The target is a CbbQ/NirQ/NorQ C-terminal domain-containing protein from Thermodesulfobacteriota.

Target sequence: MLEPLSPEQLQDYLYFALETAGNRQLMTDELILTLSAHAANNLRVLNQMAAELLATAAQENLPRLDEALFFKLFSPPMTKSQHRRRK

Starting minibinder: SERELKAFLREFLKNLQEIYRELMKATTLAGVKKVAKKMFQELLKMPMENLQYVGRQAYDVYDSIFKASRDLKKLKEAREDLKDLIETVKEML

Folding the sequences together gives this model.
């Protein structure tokens, strides 16, 4: 049984994986914090989110991933209260 | 569950109103930067399942405050953006 990982352990994992791949600069520190805070203490969830960000970066030729991209991808556009429906 | 969402939104609203009071009092770049850091902490605390409701708007508010921390001419816009988020959260309650 896999034990949950703390956000700090998830941060350590990301730093280690990026350094091992030779691309520590790929993610901003803010993105690493954001991913680690939102991965539900679960490495599988972390890797799924990172994979989606990487796929997007490849499609858009982005040399670096940041937290703005995270919120763009994982927070669907919210329609402001435009059809004022009162009851 | 809707009960859990409302509990999150009530706490989020309380924190946003405090951040708003601090942003309205801020007059220096350093003071605005401290407010931006508080807003970023709210983004980190937001449960993943709640991002769909306010996550993008909350991030845009953080970004607006962060830009004002580098240029006080943008402070009025940041204050308006935070007020708009507060109203959005109130409408959801």
């Amino acid at each position: 049984m896999l034990e949950p990982l703390s956000p700090e352990q998830l941060q350590d994992y990301l730093y280690f994986a990026l350094e091992t791949a030779g691309n520590r600069q790929l993610m901003t520190d803010e993105l690493i914090l954001t991913l680690s805070a939102h991965a539900a203490n679960n490495l599988r969830v972390l890797n799924q989110m990172a994979a989606e960000l990487l796929a997007t970066a490849a499609q858009e030729n982005l040399p670096r991933l940041d937290e703005a991209l995270f919120f763009k991808l994982f927070s669907p556009p919210m329609t402001k209260s435009q059809h004022r429906r009162r009851k | 569950s809707e009960r859990e969402l409302k509990a999150f939104l009530r706490e989020f609203l309380k924190n946003l109103q405090e951040i708003y009071r601090e942003l309205m009092k801020a007059t220096t770049l350093a003071g605005v930067k401290k407010v931006a850091k508080k807003m970023f902490q709210e983004l980190l605390k937001m449960p993943m399942e709640n991002l769909q409701y306010v996550g993008r708007q909350a991030y845009d508010v953080y970004d607006s405050i962060f830009k004002a921390s580098r240029d006080l001419k943008k402070l009025k816009e940041a204050r308006e953006d935070l007020k708009d988020l507060i109203e959005t959260v109130k409408e959801m309650l």

All structures here are modelled, and all effects on binding are predicted from them rather than measured.

## Trial 1

Problem: Binder Arg56 hydrogen-bonds to the backbone of target Lys72 and rests against Pro77. Binder Gln52 grazes target Pro76, while binder Ala30 has no steady contact. What do A30K, Q52K and R56I do together?

Solution: Predicted binding is essentially unchanged, so the starting design remains the running best. The pose shifts: Ile56 lies against target Lys72 and Ser75, and binder Lys52 brushes target Ser75 and Pro76. New packing may offset the lost hydrogen bond.

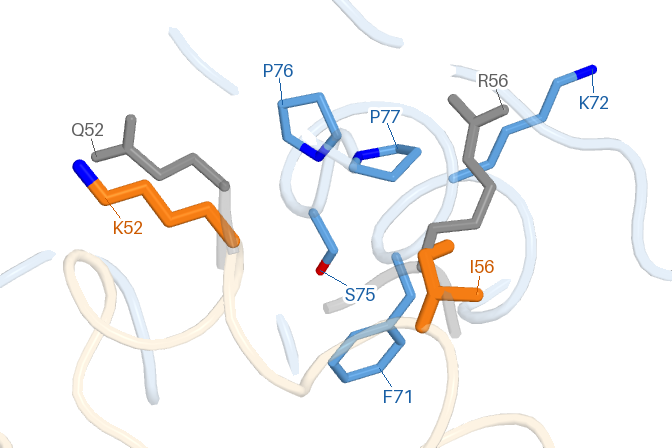
R56I and Q52K, with old side chains in gray, new ones in orange, and target residues including Lys72, Ser75 and Pro76 in blue. Each close-up shows one of several predicted models, with close polar atoms joined by dashes; only those that persist from model to model count as bonds in the text.

## Trial 2

Problem: Binder Leu44 sits against target Leu33, Thr34 and Ala37, and binder Leu51 against target Phe70 and Phe71. Binder Glu91 makes no lasting contact. How do L44F, L51D and E91F fare?

Solution: The variant ranks far worse and cannot be placed reliably on the target. A charged aspartate facing aromatic rings is a plausible cause, though no replacement is isolated.

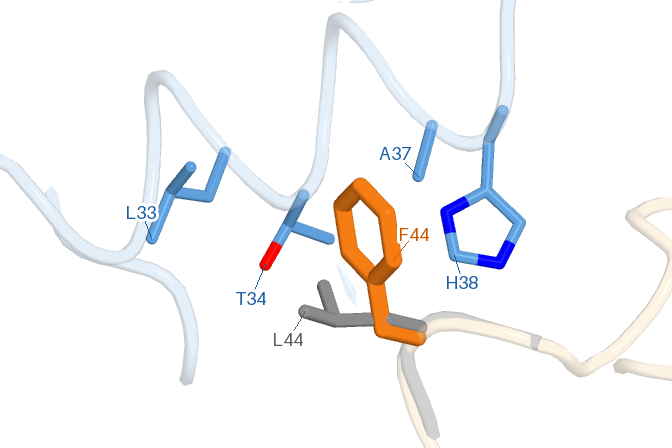
L44F, overlaid on the earlier pose, beside target Leu33, Thr34 and Ala37.

## Trial 3

Problem: Binder Phe40 leans on target Glu30, while binder Leu44 and Leu51 cover the patches around target Leu33 and Phe70. What follows from F40I, L44E and L51K?

Solution: Predicted binding is greatly reduced, with no dependable pose. Burying two charges against largely nonpolar surface is probably costly, and losing the ring may contribute.

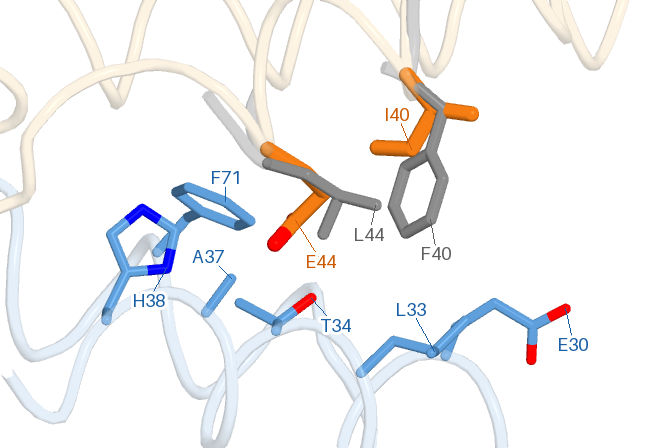
L44E and F40I, overlaid on the earlier pose, near target Glu30, Leu33 and Thr34.

## Trial 4

Problem: Gly55, in binder helix 3, only skims target Phe71 and Ser75. What happens when G55T gives it a side chain?

Solution: The replacement is expected to reduce affinity, and the binder's placement becomes uncertain. Glycine may allow a close approach that branched threonine obstructs.

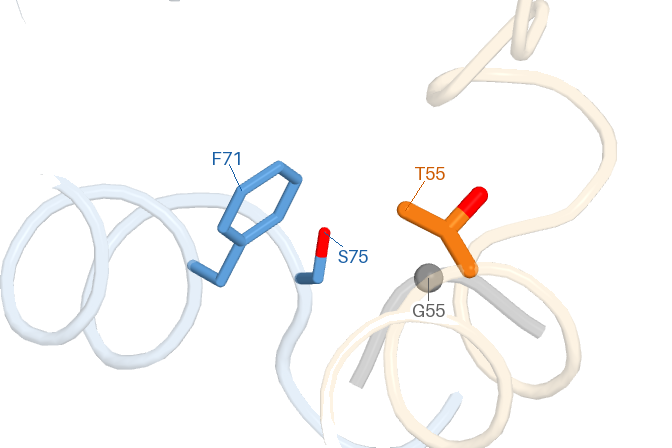
G55T beside target Phe71 and Ser75.

## Trial 5

Problem: Leu43, in binder helix 2, presses against target Phe71, and its backbone hydrogen-bonds to target His38. What does L43V do?

Solution: It ranks far worse, leaving no trustworthy pose. Valine is also hydrophobic, but it is shorter and less suited to helices, so it may fail to reach the ring.

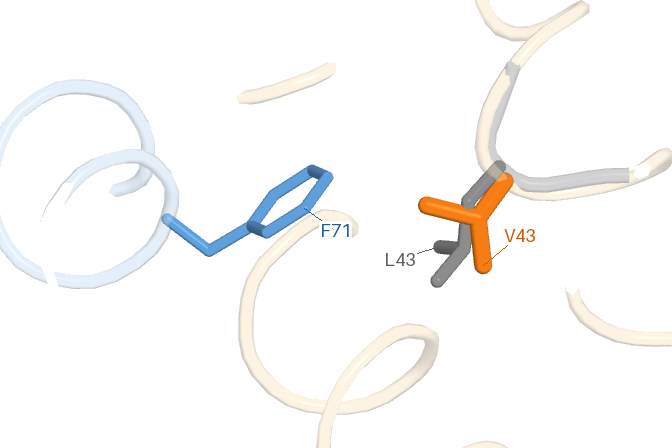
L43V beside target Phe71.

## Trial 6

Problem: Binder Leu43 contacts target Phe71 and, like Met46 in the adjoining binder loop, bonds through its backbone to target His38. Binder Tyr53 grazes target Met78. How do L43F, M46K and Y53H compare with the running best?

Solution: Predicted binding falls sharply, and no clear binding arrangement emerges. Phenylalanine may crowd a space that fits leucine, but the other replacements could also be responsible.

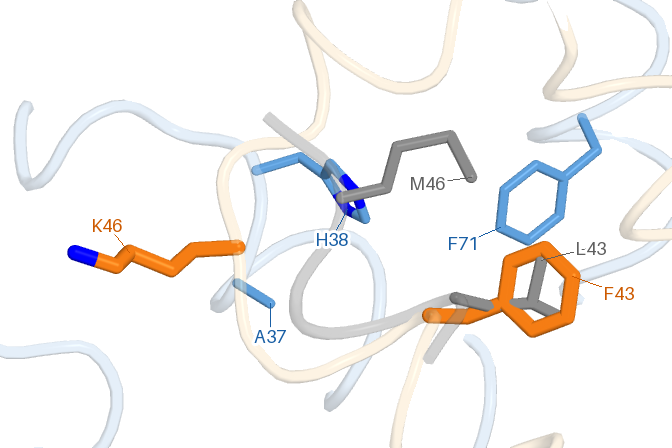
L43F and M46K, overlaid on the earlier pose, near target Ala37, His38 and Phe71.

## Trial 7

Problem: From binder helix 2, Leu44 covers Leu33, Thr34 and Ala37 on a target helix. What is the effect of L44A?

Solution: It is expected to reduce affinity greatly, and the binder has no reliable placement. Alanine suits helices well, so lost hydrophobic packing is the likelier explanation.

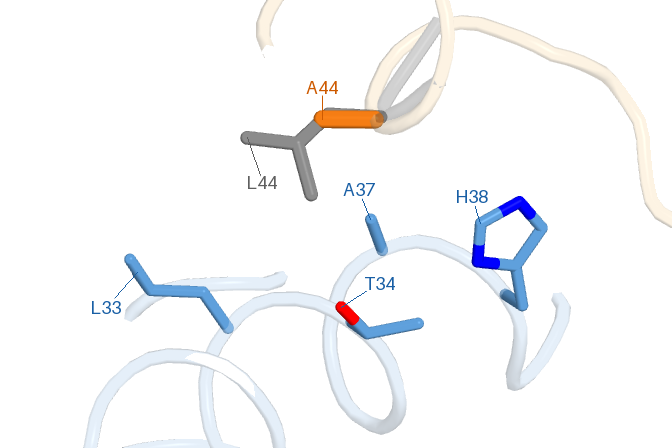
L44A, overlaid on the earlier pose, facing target Leu33, Thr34 and Ala37.

## Trial 8

Problem: Phe40, in binder helix 2, lies against target Glu30. How does F40V fare?

Solution: The design ranks far worse, without a convincing pose. A broad ring can cover the nonpolar stem of a glutamate, which valine is probably too small to do.

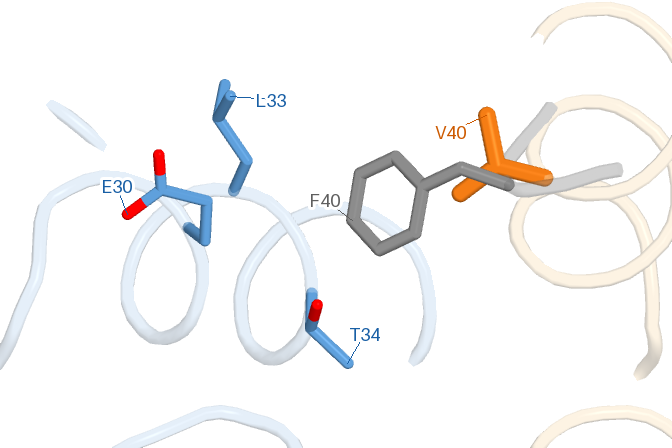
F40V near target Glu30, Leu33 and Thr34.

## Trial 9

Problem: Binder Met48 nestles among target His38, Met49, Phe70 and Phe74. Binder Phe40 meets target Glu30, and binder Gln52 brushes target Pro76. What comes of F40N, M48Q and Q52Y?

Solution: Predicted binding is much reduced, and the pose is unresolved. Polar amides probably substitute poorly for two hydrophobic side chains, although their separate effects are unknown.

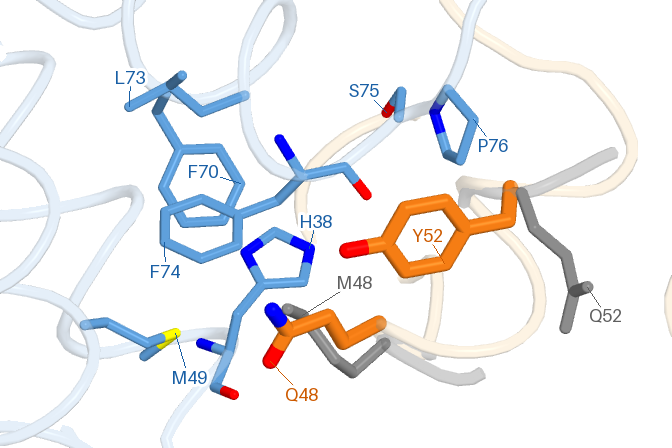
M48Q and Q52Y, overlaid on the earlier pose, near target His38, Met49, Phe70, Phe74 and Pro76.

## Trial 10

Problem: Binder Leu43 engages target Phe71 with its side chain and target His38 with its backbone. What does L43R bring?

Solution: A large loss of affinity is predicted, with no secure placement. Arginine can stack on aromatic rings, but this site seems to need leucine's particular shape and nonpolar character.

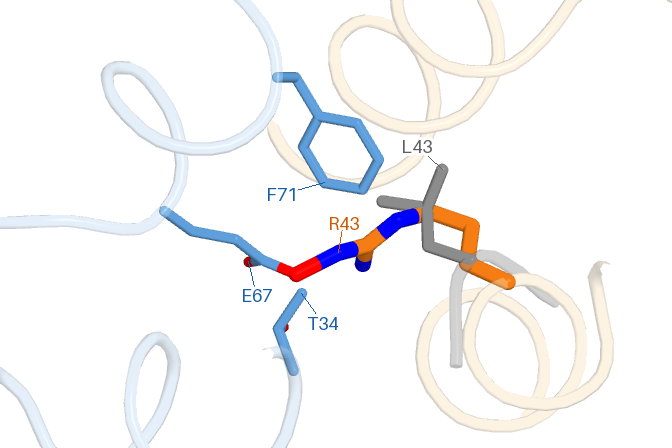
L43R near target Thr34, Glu67 and Phe71.

## Trial 11

Problem: Met46, in the loop between binder helices 2 and 3, hydrogen-bonds through its backbone to target His38. What is the effect of M46I?

Solution: Predicted binding is improved, and this variant becomes the running best. Ile46 keeps the bond, and binder Leu51 gains contact with target Ser75. Binder Leu43 loses its bond to target His38, and binder Met48 its contact with target Phe70. The branched side chain may stiffen the loop and reseat the helices, but these mixed changes do not clearly explain the gain.

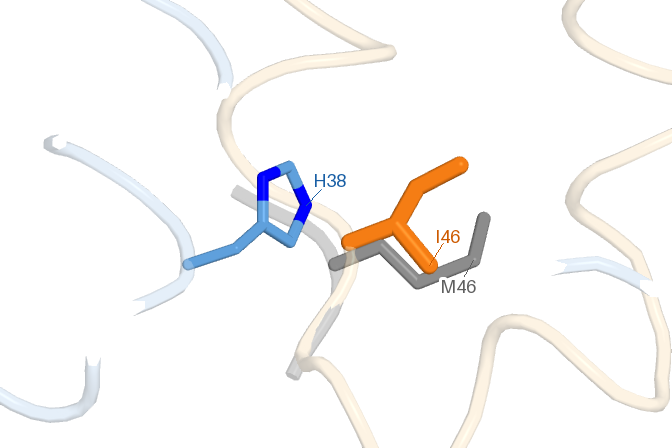
M46I beside target His38.

## Trial 12

Problem: Binder Phe40 now touches target Glu30 and Leu33. Binder Leu43 meets target Phe71, and binder Leu44 meets target Leu33, Thr34 and Ala37. How do F40E, L43W and L44Y fare?

Solution: They rank far worse than the running best and yield no credible pose. The new glutamate may repel target Glu30, while the large rings may overfill the leucine sites.

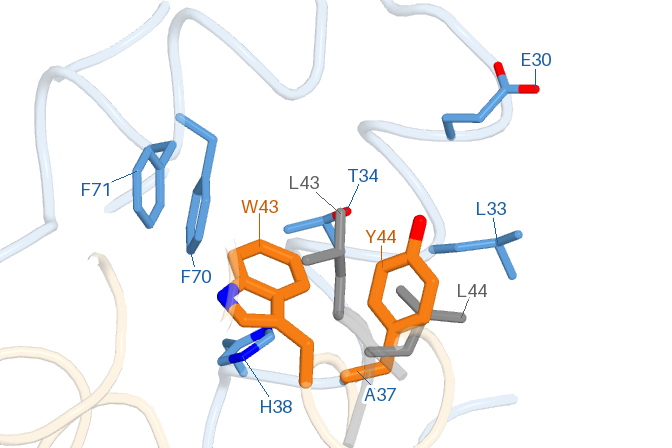
L44Y and L43W near target Leu33, Thr34, Ala37 and Phe71.

## Trial 13

Problem: Phe66, in binder helix 3, has no consistent contact with the target. What does F66K do?

Solution: It is expected to enhance affinity greatly, and it joins M46I in the running best. Lys66 forms a salt bridge with target Glu67. The gain probably comes from turning an idle hydrophobic side chain into a charge partner that extends the interface.

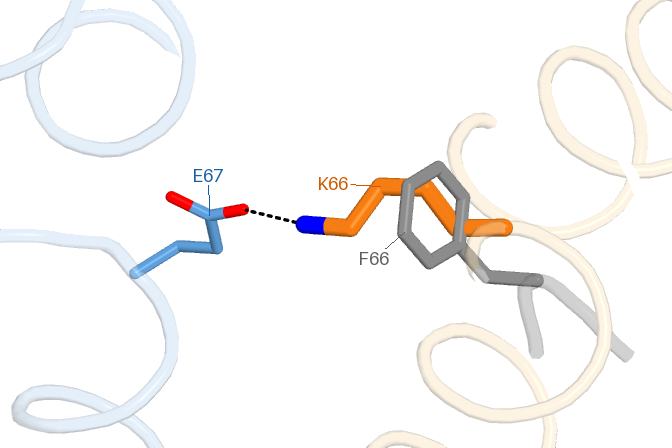
F66K beside target Glu67.

## Trial 14

Problem: Binder Arg56 rests on target Lys72 and hydrogen-bonds to its backbone. Gln17 and Leu85, in binder helices 1 and 4, lack steady target contacts. What follows from Q17E, R56I and L85F?

Solution: The variant ranks better, and all three replacements enter the running best. Ile56 sits against target Ser75, while the other two still lack steady contacts. R56I was also part of the neutral first trial, so the gain may depend on its companions or on the changed background.

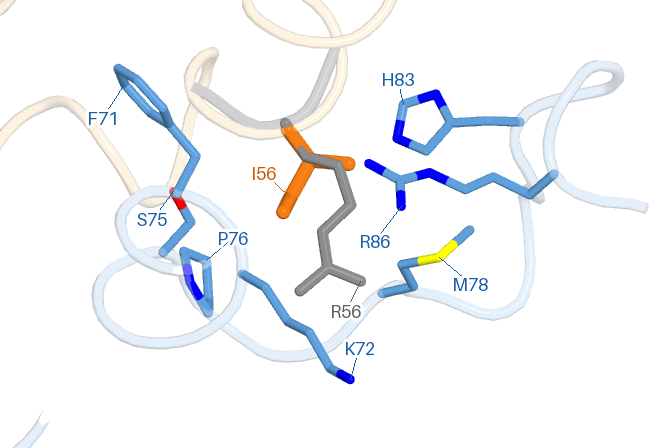
R56I, with the old binder overlaid on the new pose, near target Lys72, Ser75 and Pro76.

## Trial 15

Problem: Asp81, in binder helix 4, has no regular partner on the target. How does D81W compare?

Solution: Predicted binding stays about level, and the running best is retained. Trp81 finds no partner either, which probably explains why so different a side chain matters so little.

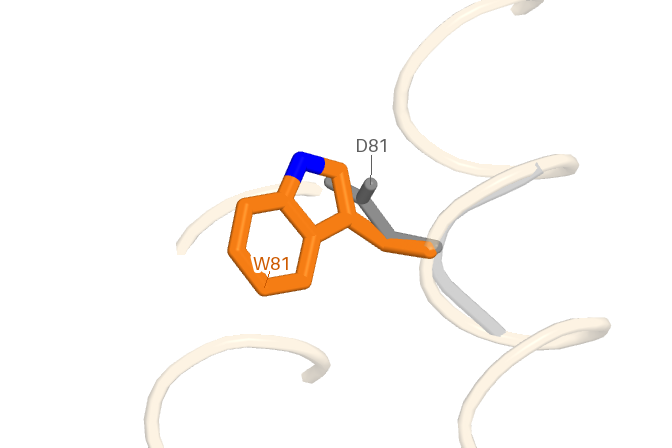
D81W, with the old binder overlaid on the new pose and no target residue near enough to draw.

## Trial 16

Problem: Tyr59, in binder helix 3, lies across target Glu67, Ala68 and Phe71. Binder Glu77 and Ala78 make no stable target contact. What comes of Y59Q, E77F and A78W?

Solution: The design ranks far worse and cannot be positioned with confidence. Losing the tyrosine ring is the likeliest cause, though the bulky additions could also disturb helix 4.

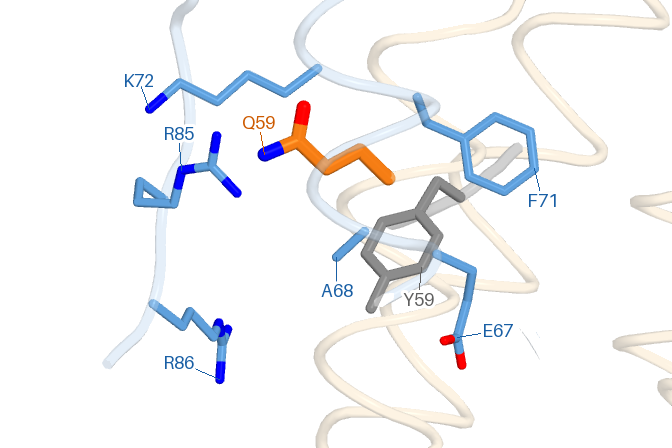
Y59Q near target Glu67, Ala68 and Phe71.

## Trial 17

Problem: Binder Ile56 contacts target Ser75, whereas binder Asp60 and Glu77 have no steady target partners. What do I56H, D60Y and E77D do?

Solution: Predicted binding is reduced, so the running best stands. His56 rests on target Pro77 instead, and the other two gain no lasting contact. Histidine may fit this loop less well, but the contacts do not settle the cause.

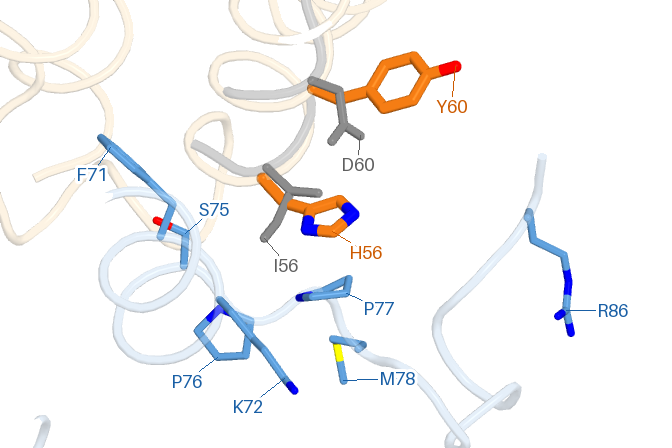
I56H and D60Y near target Lys72, Ser75 and Pro77.

## The overall best design

The design from trial 14 carries Q17E, M46I, R56I, F66K and L85F. It ranks far better than the start, and its interface is predicted with confidence.

Final sequence: SERELKAFLREFLKNLEEIYRELMKATTLAGVKKVAKKMFQELLKIPMENLQYVGIQAYDVYDSIKKASRDLKKLKEAREDLKDFIETVKEML

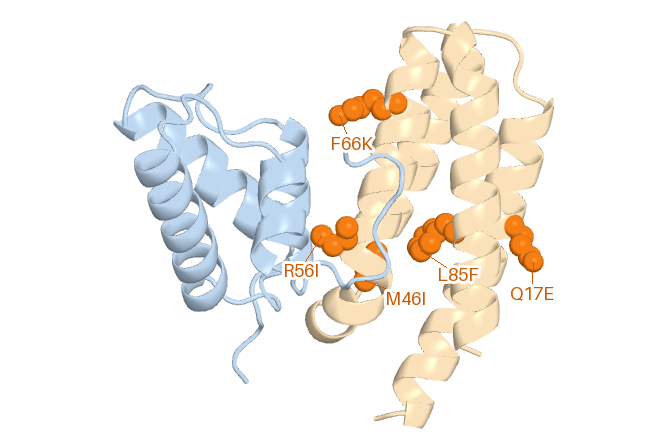
The final complex, with the target pale blue, the binder pale orange, and side chains that differ from the start as orange spheres.

## What does this target want from a binder?

The predictions favor a closely fitted hydrophobic face. On binder helix 2, aromatic Phe40 and aliphatic Leu44 cover the target helix from Glu30 to Ala37. Binder Leu43, Leu51 and Tyr59 gather around target Phe71, while flexible, nonpolar binder Met48 reaches target His38, Met49 and Phe74.

Around that face, they favor isoleucine at binder position 46, with its backbone bonded to target His38, and especially lysine at binder position 66, paired with target Glu67. Binder position 56 accommodates arginine or isoleucine.

They disfavor shrinking binder Phe40, Leu43 or Leu44, putting arginine at 43, or replacing Gly55 with threonine. Combinations that bring charges, polar amides or larger rings into the hydrophobic face also rank far worse, so shape appears to matter alongside hydrophobicity.